# Sequence changes in a nanobody designed against a GFA family protein

Target, a GFA family protein from Pleomorphomonadaceae: MTGHVLTGGCLCGSIRYEFDASEAVVDLCHCATCRKSTGGATVAWAQVKPSAFALTRGVPAKYQSSSKGWRHFCGRCGGQLFMSDPAGHSIGVTVGSLDDADAVTLSAHGWDGSRPRWLCLSDDLPRYPADPPYDEVD

Starting nanobody (both chains numbered sequentially): QVQLQESGGGLVQPGGSLRLSCAASGSDFRFMTVGWYRQAPGKQRELVAAINTIGLTDYADSVKGRFTISRDNAKNTVYLQMNSLKPEDTAVYYCTARYLLQEDPYWGQGTQVTVSS

Predicted starting complex, target first:
Amino acid sequence: MTGHVLTGGCLCGSIRYEFDASEAVVDLCHCATCRKSTGGATVAWAQVKPSAFALTRGVPAKYQSSSKGWRHFCGRCGGQLFMSDPAGHSIGVTVGSLDDADAVTLSAHGWDGSRPRWLCLSDDLPRYPADPPYDEVD
Amino acid sequence: QVQLQESGGGLVQPGGSLRLSCAASGSDFRFMTVGWYRQAPGKQRELVAAINTIGLTDYADSVKGRFTISRDNAKNTVYLQMNSLKPEDTAVYYCTARYLLQEDPYWGQGTQVTVSS
Repeated sequence: MTGHVLTGGCLCGSIRYEFDASEAVVDLCHCATCRKSTGGATVAWAQVKPSAFALTRGVPAKYQSSSKGWRHFCGRCGGQLFMSDPAGHSIGVTVGSLDDADAVTLSAHGWDGSRPRWLCLSDDLPRYPADPPYDEVD
Repeated sequence: QVQLQESGGGLVQPGGSLRLSCAASGSDFRFMTVGWYRQAPGKQRELVAAINTIGLTDYADSVKGRFTISRDNAKNTVYLQMNSLKPEDTAVYYCTARYLLQEDPYWGQGTQVTVSS
């Protein structure tokens, strides 16, 4: 457990978190919602189970961006921190809010058809037209 | 040192309701997973309900739909609303709290709930 705990927070330091990344799945999401919510060209997410995640400082503001998804952010500085699903399926942590963004390994791209055409990426990872299959079984 | 104080237990008839409270000192429940365990005479402690730092909840199958855990951060207090109580809910109820990386949770002293006619 202790060897895979990652930490992060918002720019101003008002909101902090930690999570066990040992089973984290990391993808880039190129969808328009991620662009509009963060102002970035794309967003990398570390997906973890709710039991692996905890706040350690402050309480973020939240915005419901879909029937199932809430985006949590710092009300003081605007930093976008994580998404949660009220049904408890997963928590997606923004890689950009990690203290060490290099501590994760990207595994896939989601919503690749919505990626800005000027954003050129050279990896050989799987690219999906919509969400990657995080919990897919045979 | 973290101290947890339960209240709200008592004697109630079957079908009745009780609301347990757990107030903390020396810690901030906003950053802890807080839960309720219970122990009936001659039985092992069992998880009843838990709530994590972002408000996501978990319940034992035996209490789903009847019990509700909730959190009041302003009062540093967690509640267990127990509805439709049954004699098998009779137990000492313990508040617990832990940080994510903490191996052993903090425990309250317990509050007795007795459901009988």

All structures and effects on binding are computed predictions, not measurements.

1. Our model suggests that N52G/L101Y hinders recognition of the target relative to the starting design, which is the initial reference. There, N52 in the binder's CDR2 loop grazes target P50, and L101 in CDR3 rests on target V5 and E18. The variant cannot be placed reliably, so the cost may lie in a looser CDR2, a bulkier CDR3 side chain, or both.

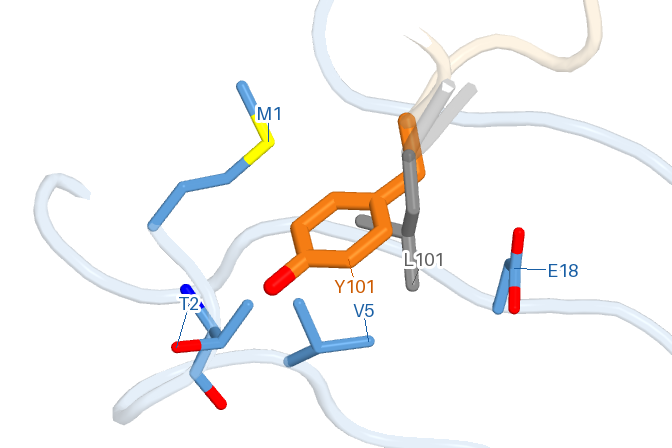
L101Y overlaid on the reference pose, with the old side chain gray, the new one orange, and target M1, T2, V5 and E18 blue. Each close-up shows one of several predicted models, with close polar atoms joined by dashes; the text counts only contacts that most of the models share.

2. For L56F/L101M, predicted binding is down. Binder L56 in CDR2 lies against target P50 in the reference, while binder L101 covers target V5 and E18. Both replacements remain hydrophobic, which suggests that shape also matters at one or both sites, although the new contacts are uncertain.

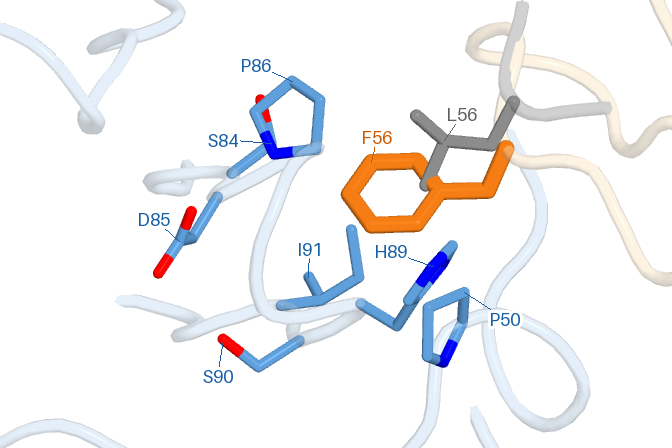
L56F beside target P50, S84, P86 and I91.

3. F31E/L56N is predicted to make binding weaker. The ring of binder F31 in CDR1 originally lies along target L55, T56, R57 and G58, and binder L56 meets target P50. No dependable pose emerges, but a charged glutamate and a polar asparagine are plausibly poor substitutes for this nonpolar packing.

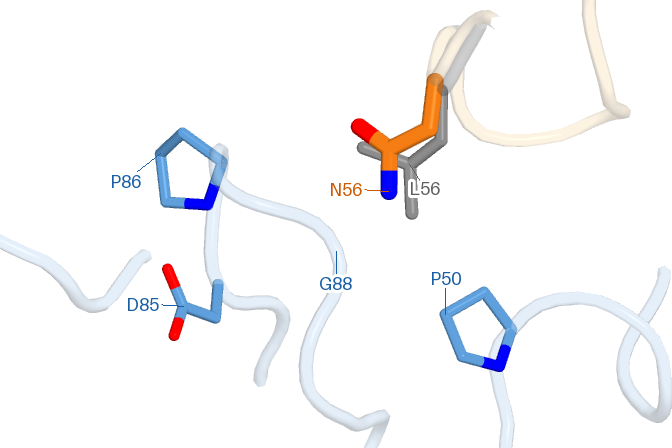
L56N overlaid on the reference pose near target P50, D85, P86 and G88.

4. Modelled engagement of the target wanes with F31Y/I54L. Tyrosine adds a hydroxyl to the ring beside target L55 through G58. Leucine moves the branch point of binder I54, a CDR2 residue seated among target F53, L55, F82 and I91. The new geometry is unresolved, but a loss from such conservative changes suggests a close fit at one site or both.

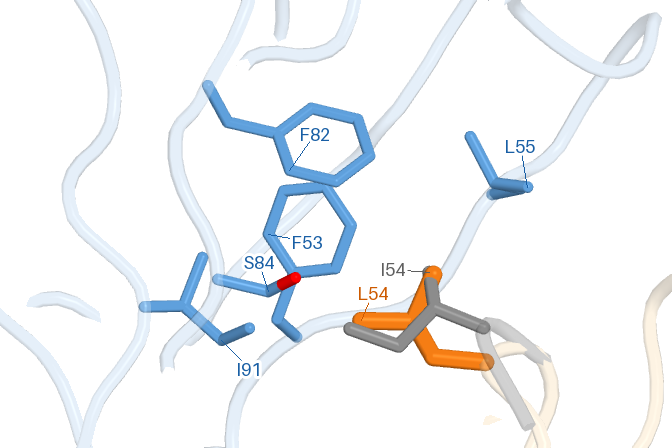
I54L among target F53, L55, F82, S84 and I91.

5. Following I54Q/L101V, the nanobody is expected to bind less tightly. Glutamine brings a polar amide to the hydrophobic patch occupied by binder I54, and valine has less reach than binder L101 toward target V5 and E18. Either could be costly, and there is no trustworthy pose to examine.

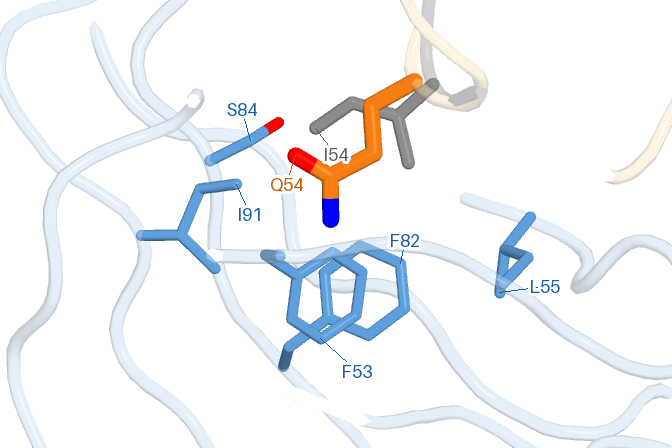
I54Q overlaid on the reference pose among target F53, L55, F82 and I91.

6. With L100I/L101R included, the binder is predicted to underperform the reference. The original CDR3 leucines lie side by side, L100 against target E18, A52 and A54, and L101 against target V5 and E18. Arginine could in principle pair with that glutamate, but the model offers no firm placement to support such a salt bridge.

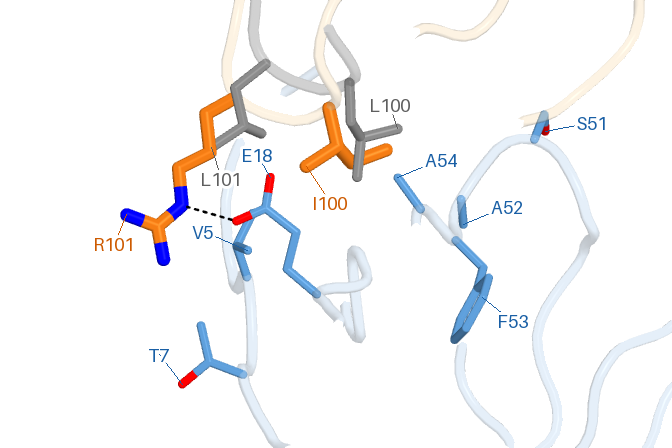
L100I/L101R near target V5, E18, A52 and A54.

7. Our model suggests that F31W hinders recognition of the target. This change stands alone, so the preference for phenylalanine belongs to binder position 31 itself. The larger indole may fit poorly along target L55 through G58, although its contacts cannot be established.

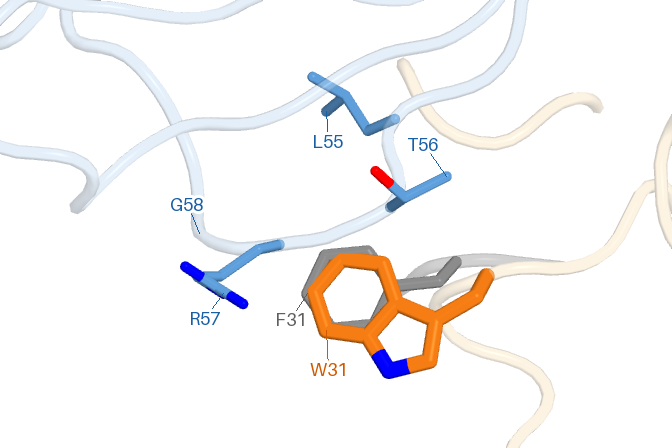
F31W beside target L55, T56, R57 and G58.

8. The prediction for L56Y/L100W is that binding goes down. Large aromatics replace the binder leucines that touch target P50 and target E18, A52 and A54, respectively. Crowding is a possible cause, but the variant's position on the target is unclear. The starting design remains the reference.

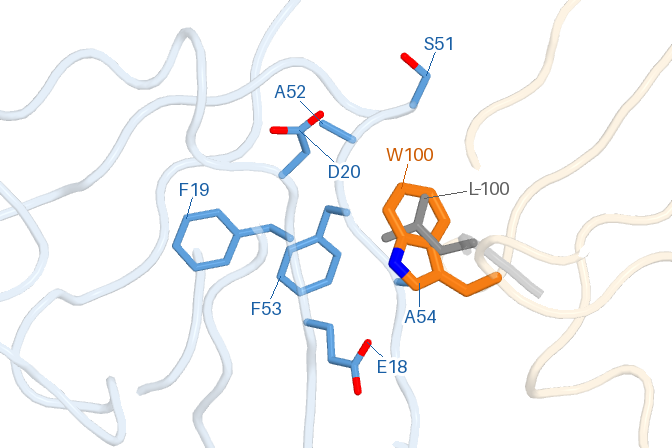
L100W near target E18, F19, D20, A52 and A54.

9. L56I makes predicted binding stronger. Isoleucine keeps the leucine's contact with target P50 and also reaches target I91, part of the hydrophobic patch used by binder I54. The two side chains are the same size, so branching nearer the backbone probably suits this surface better. L56I is carried forward into the new reference.

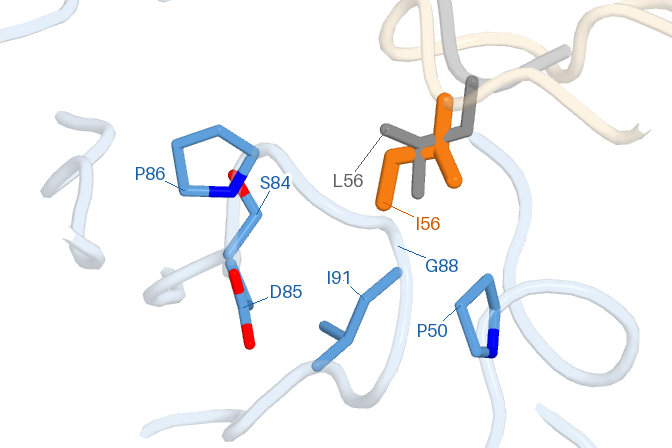
L56I beside target P50, P86, G88 and I91.

10. Computed engagement of the target falls sharply with I54V/Q102R. Valine removes a carbon from the side chain that meets target F53, L55, F82 and I91, whereas binder Q102 in CDR3 has no persistent contact in this reference. An underfilled hydrophobic patch is a reasonable inference, but the changes are not separated and the pose is unreliable.

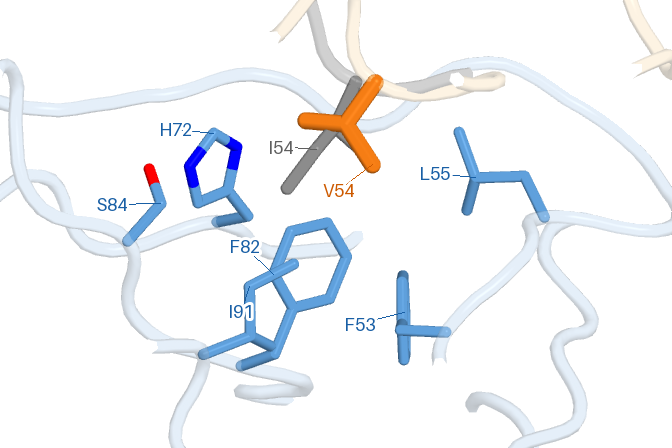
I54V among target F53, L55, H72, F82 and I91.

11. Following L100I/L101I, the nanobody is expected to hold the target less tightly. In the reference, binder L100 touches target E18, F19, A52 and A54, and binder L101 touches target V5 and E18. Adjacent beta-branched residues may restrict the loop unfavorably, though no well-defined complex is available to confirm this.

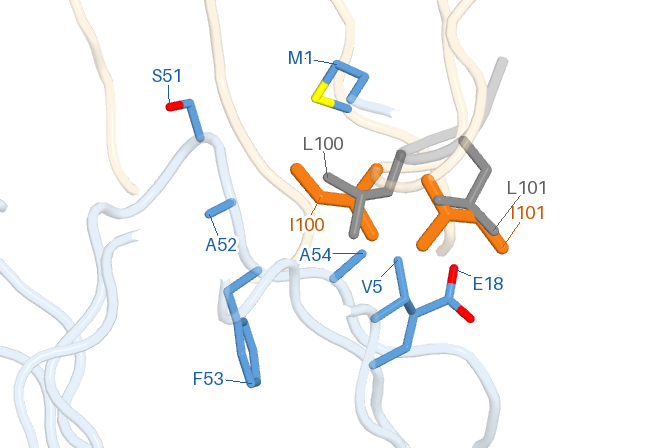
L100I/L101I near target V5, E18, A52 and A54.

12. With T57P/L100G included, the binder is predicted to outbind the reference. Binder position 57 in CDR2 makes no lasting contact before or after. Glycine gives up the leucine's packing and only brushes target E18, A54 and T56. Its neighbor, binder L101, leaves target V5, gains target F19 and A52, and forms a hydrogen bond from its own backbone to target E18. Glycine may let CDR3 settle differently, and proline may stiffen CDR2, but neither effect is isolated. Both changes join the reference.

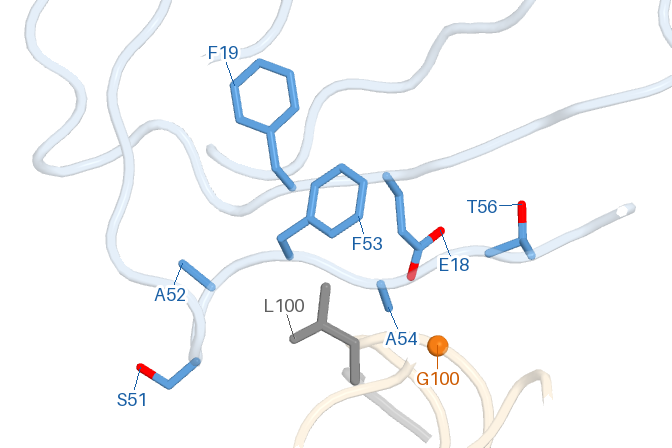
L100G near target E18, F19, A52, A54 and T56.

13. Our model suggests that I54F/P57L greatly hinders recognition of the target. Binder I54 sits against target L55, F82 and I91 in the current reference, where a phenyl ring may be too large. Binder P57 lacks a stable contact, so any effect of replacing it is probably indirect. The variant's own contacts are undetermined.

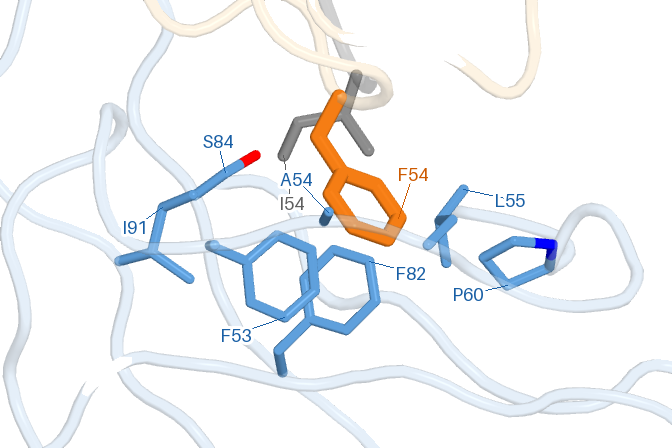
I54F overlaid on the reference pose among target F53, L55, F82 and I91.

14. For N52V/L101P, predicted binding is far down. In the reference, binder N52 hydrogen bonds to the backbone of target P50. Binder L101 bonds through its backbone to target E18 and lies against target E18, F19, D20, A52 and A54. Valine lacks the side-chain amide and proline lacks the backbone NH, so both bonds are probably lost, although no credible pose shows this.

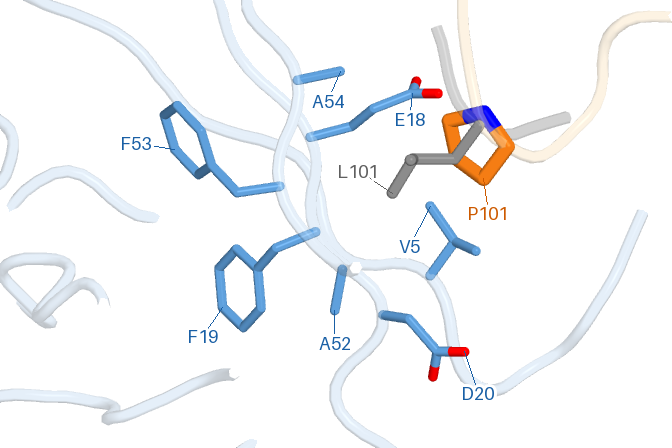
L101P overlaid on the reference pose near target E18, F19, D20, A52 and A54.

15. N52D/D58Q is predicted to make binding much weaker. Aspartate resembles binder N52 in shape but cannot donate a hydrogen bond to the backbone carbonyl of target P50. Binder D58 in CDR2 only skims target S51, which makes position 52 the likelier cause. With paired changes and an uncertain placement, that reading remains tentative.

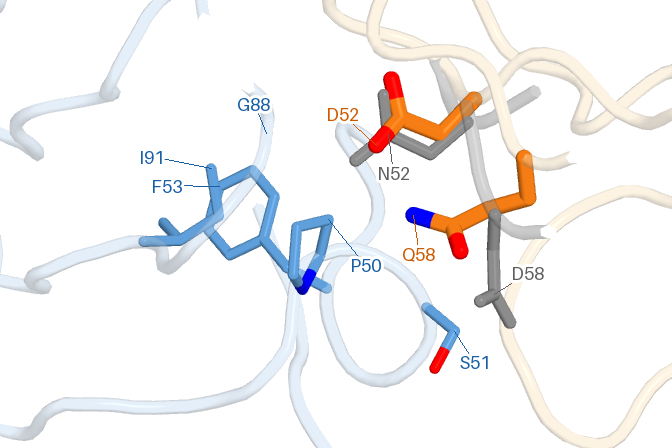
N52D/D58Q near target P50, S51, F53, G88 and I91.

16. Modelled engagement of the target declines with I56S/L101I. Binder I56 contacts target P50, P86 and I91 in the reference, and serine retains only P50. Binder I101 keeps the backbone bond to target E18 and most of the leucine's packing, exchanging target A54 for V5 and F53. Binder I54 also regains target F53. The lost hydrophobic contact at binder position 56 may outweigh these gains, and the reference is unchanged.

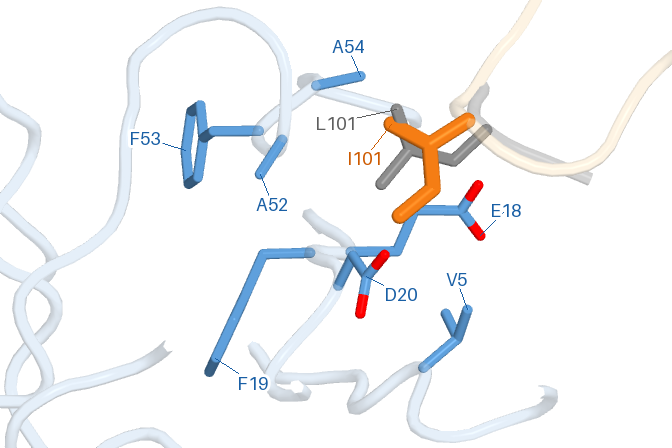
L101I near target V5, E18, F19, A52, F53 and A54.

17. Following Q102R/E103G, the nanobody is expected to bind more tightly. Binder Q102 touches target V5 and hydrogen bonds to target E18 in the reference. Arginine keeps the V5 contact and forms a salt bridge with E18. Binder position 103 has no consistent contact in either form, but removing its negative charge or loosening the loop may help. Binder Y99 also comes to rest on target T56 and hydrogen bonds to its backbone. Both changes are kept, and neither can take sole credit. The result hints that I54V drives the loss in variant 10, although the CDR3 background differs.

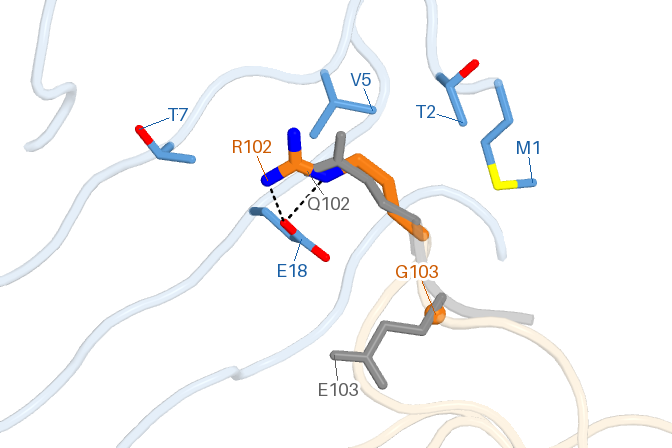
Q102R/E103G near target M1, T2, V5, T7 and E18.

The best design overall carries L56I/T57P/L100G/Q102R/E103G. Its predicted binding is far better than that of the starting design, and its interface is modelled with moderate confidence.

Final sequence: QVQLQESGGGLVQPGGSLRLSCAASGSDFRFMTVGWYRQAPGKQRELVAAINTIGIPDYADSVKGRFTISRDNAKNTVYLQMNSLKPEDTAVYYCTARYGLRGDPYWGQGTQVTVSS

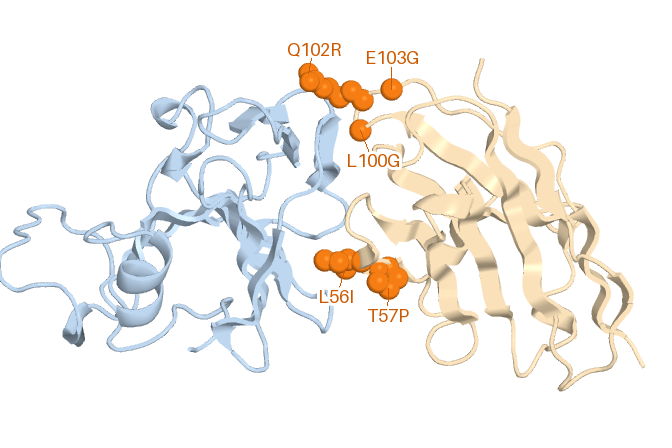
The final complex, with the target pale blue, the binder pale orange, and side chains that differ from the start as orange spheres.

The predictions favor a binder that covers the target's hydrophobic patch with medium-sized, branched side chains in CDR2: I54 against target L55, F82 and I91, and I56 against target P50, G88 and I91. In CDR1, they favor F31 along target L55 through G58. Around this packing, polar side chains hydrogen bond to the target backbone, with binder N52 reaching target P50, binder T53 reaching target L55, and binder Y99 reaching target T56. Alternatives to binder T53 and Y99 are untested.

In CDR3, the favored arrangement centers on target E18. Binder L101 bonds to it through the backbone while also contacting target F19, A52, F53 and A54, and binder R102 supplies the complementary charge beside target V5. Binder G100, G103 and, in CDR2, P57 accompany the gains with little or no direct contact, perhaps by shaping the loops.

The predictions disfavor tryptophan at binder position 31. On the less direct evidence of paired changes, they also argue against replacing binder I54 or L101, removing the hydrogen bond donor at position 52, placing polar or aromatic residues at position 56, and using isoleucine or tryptophan at position 100.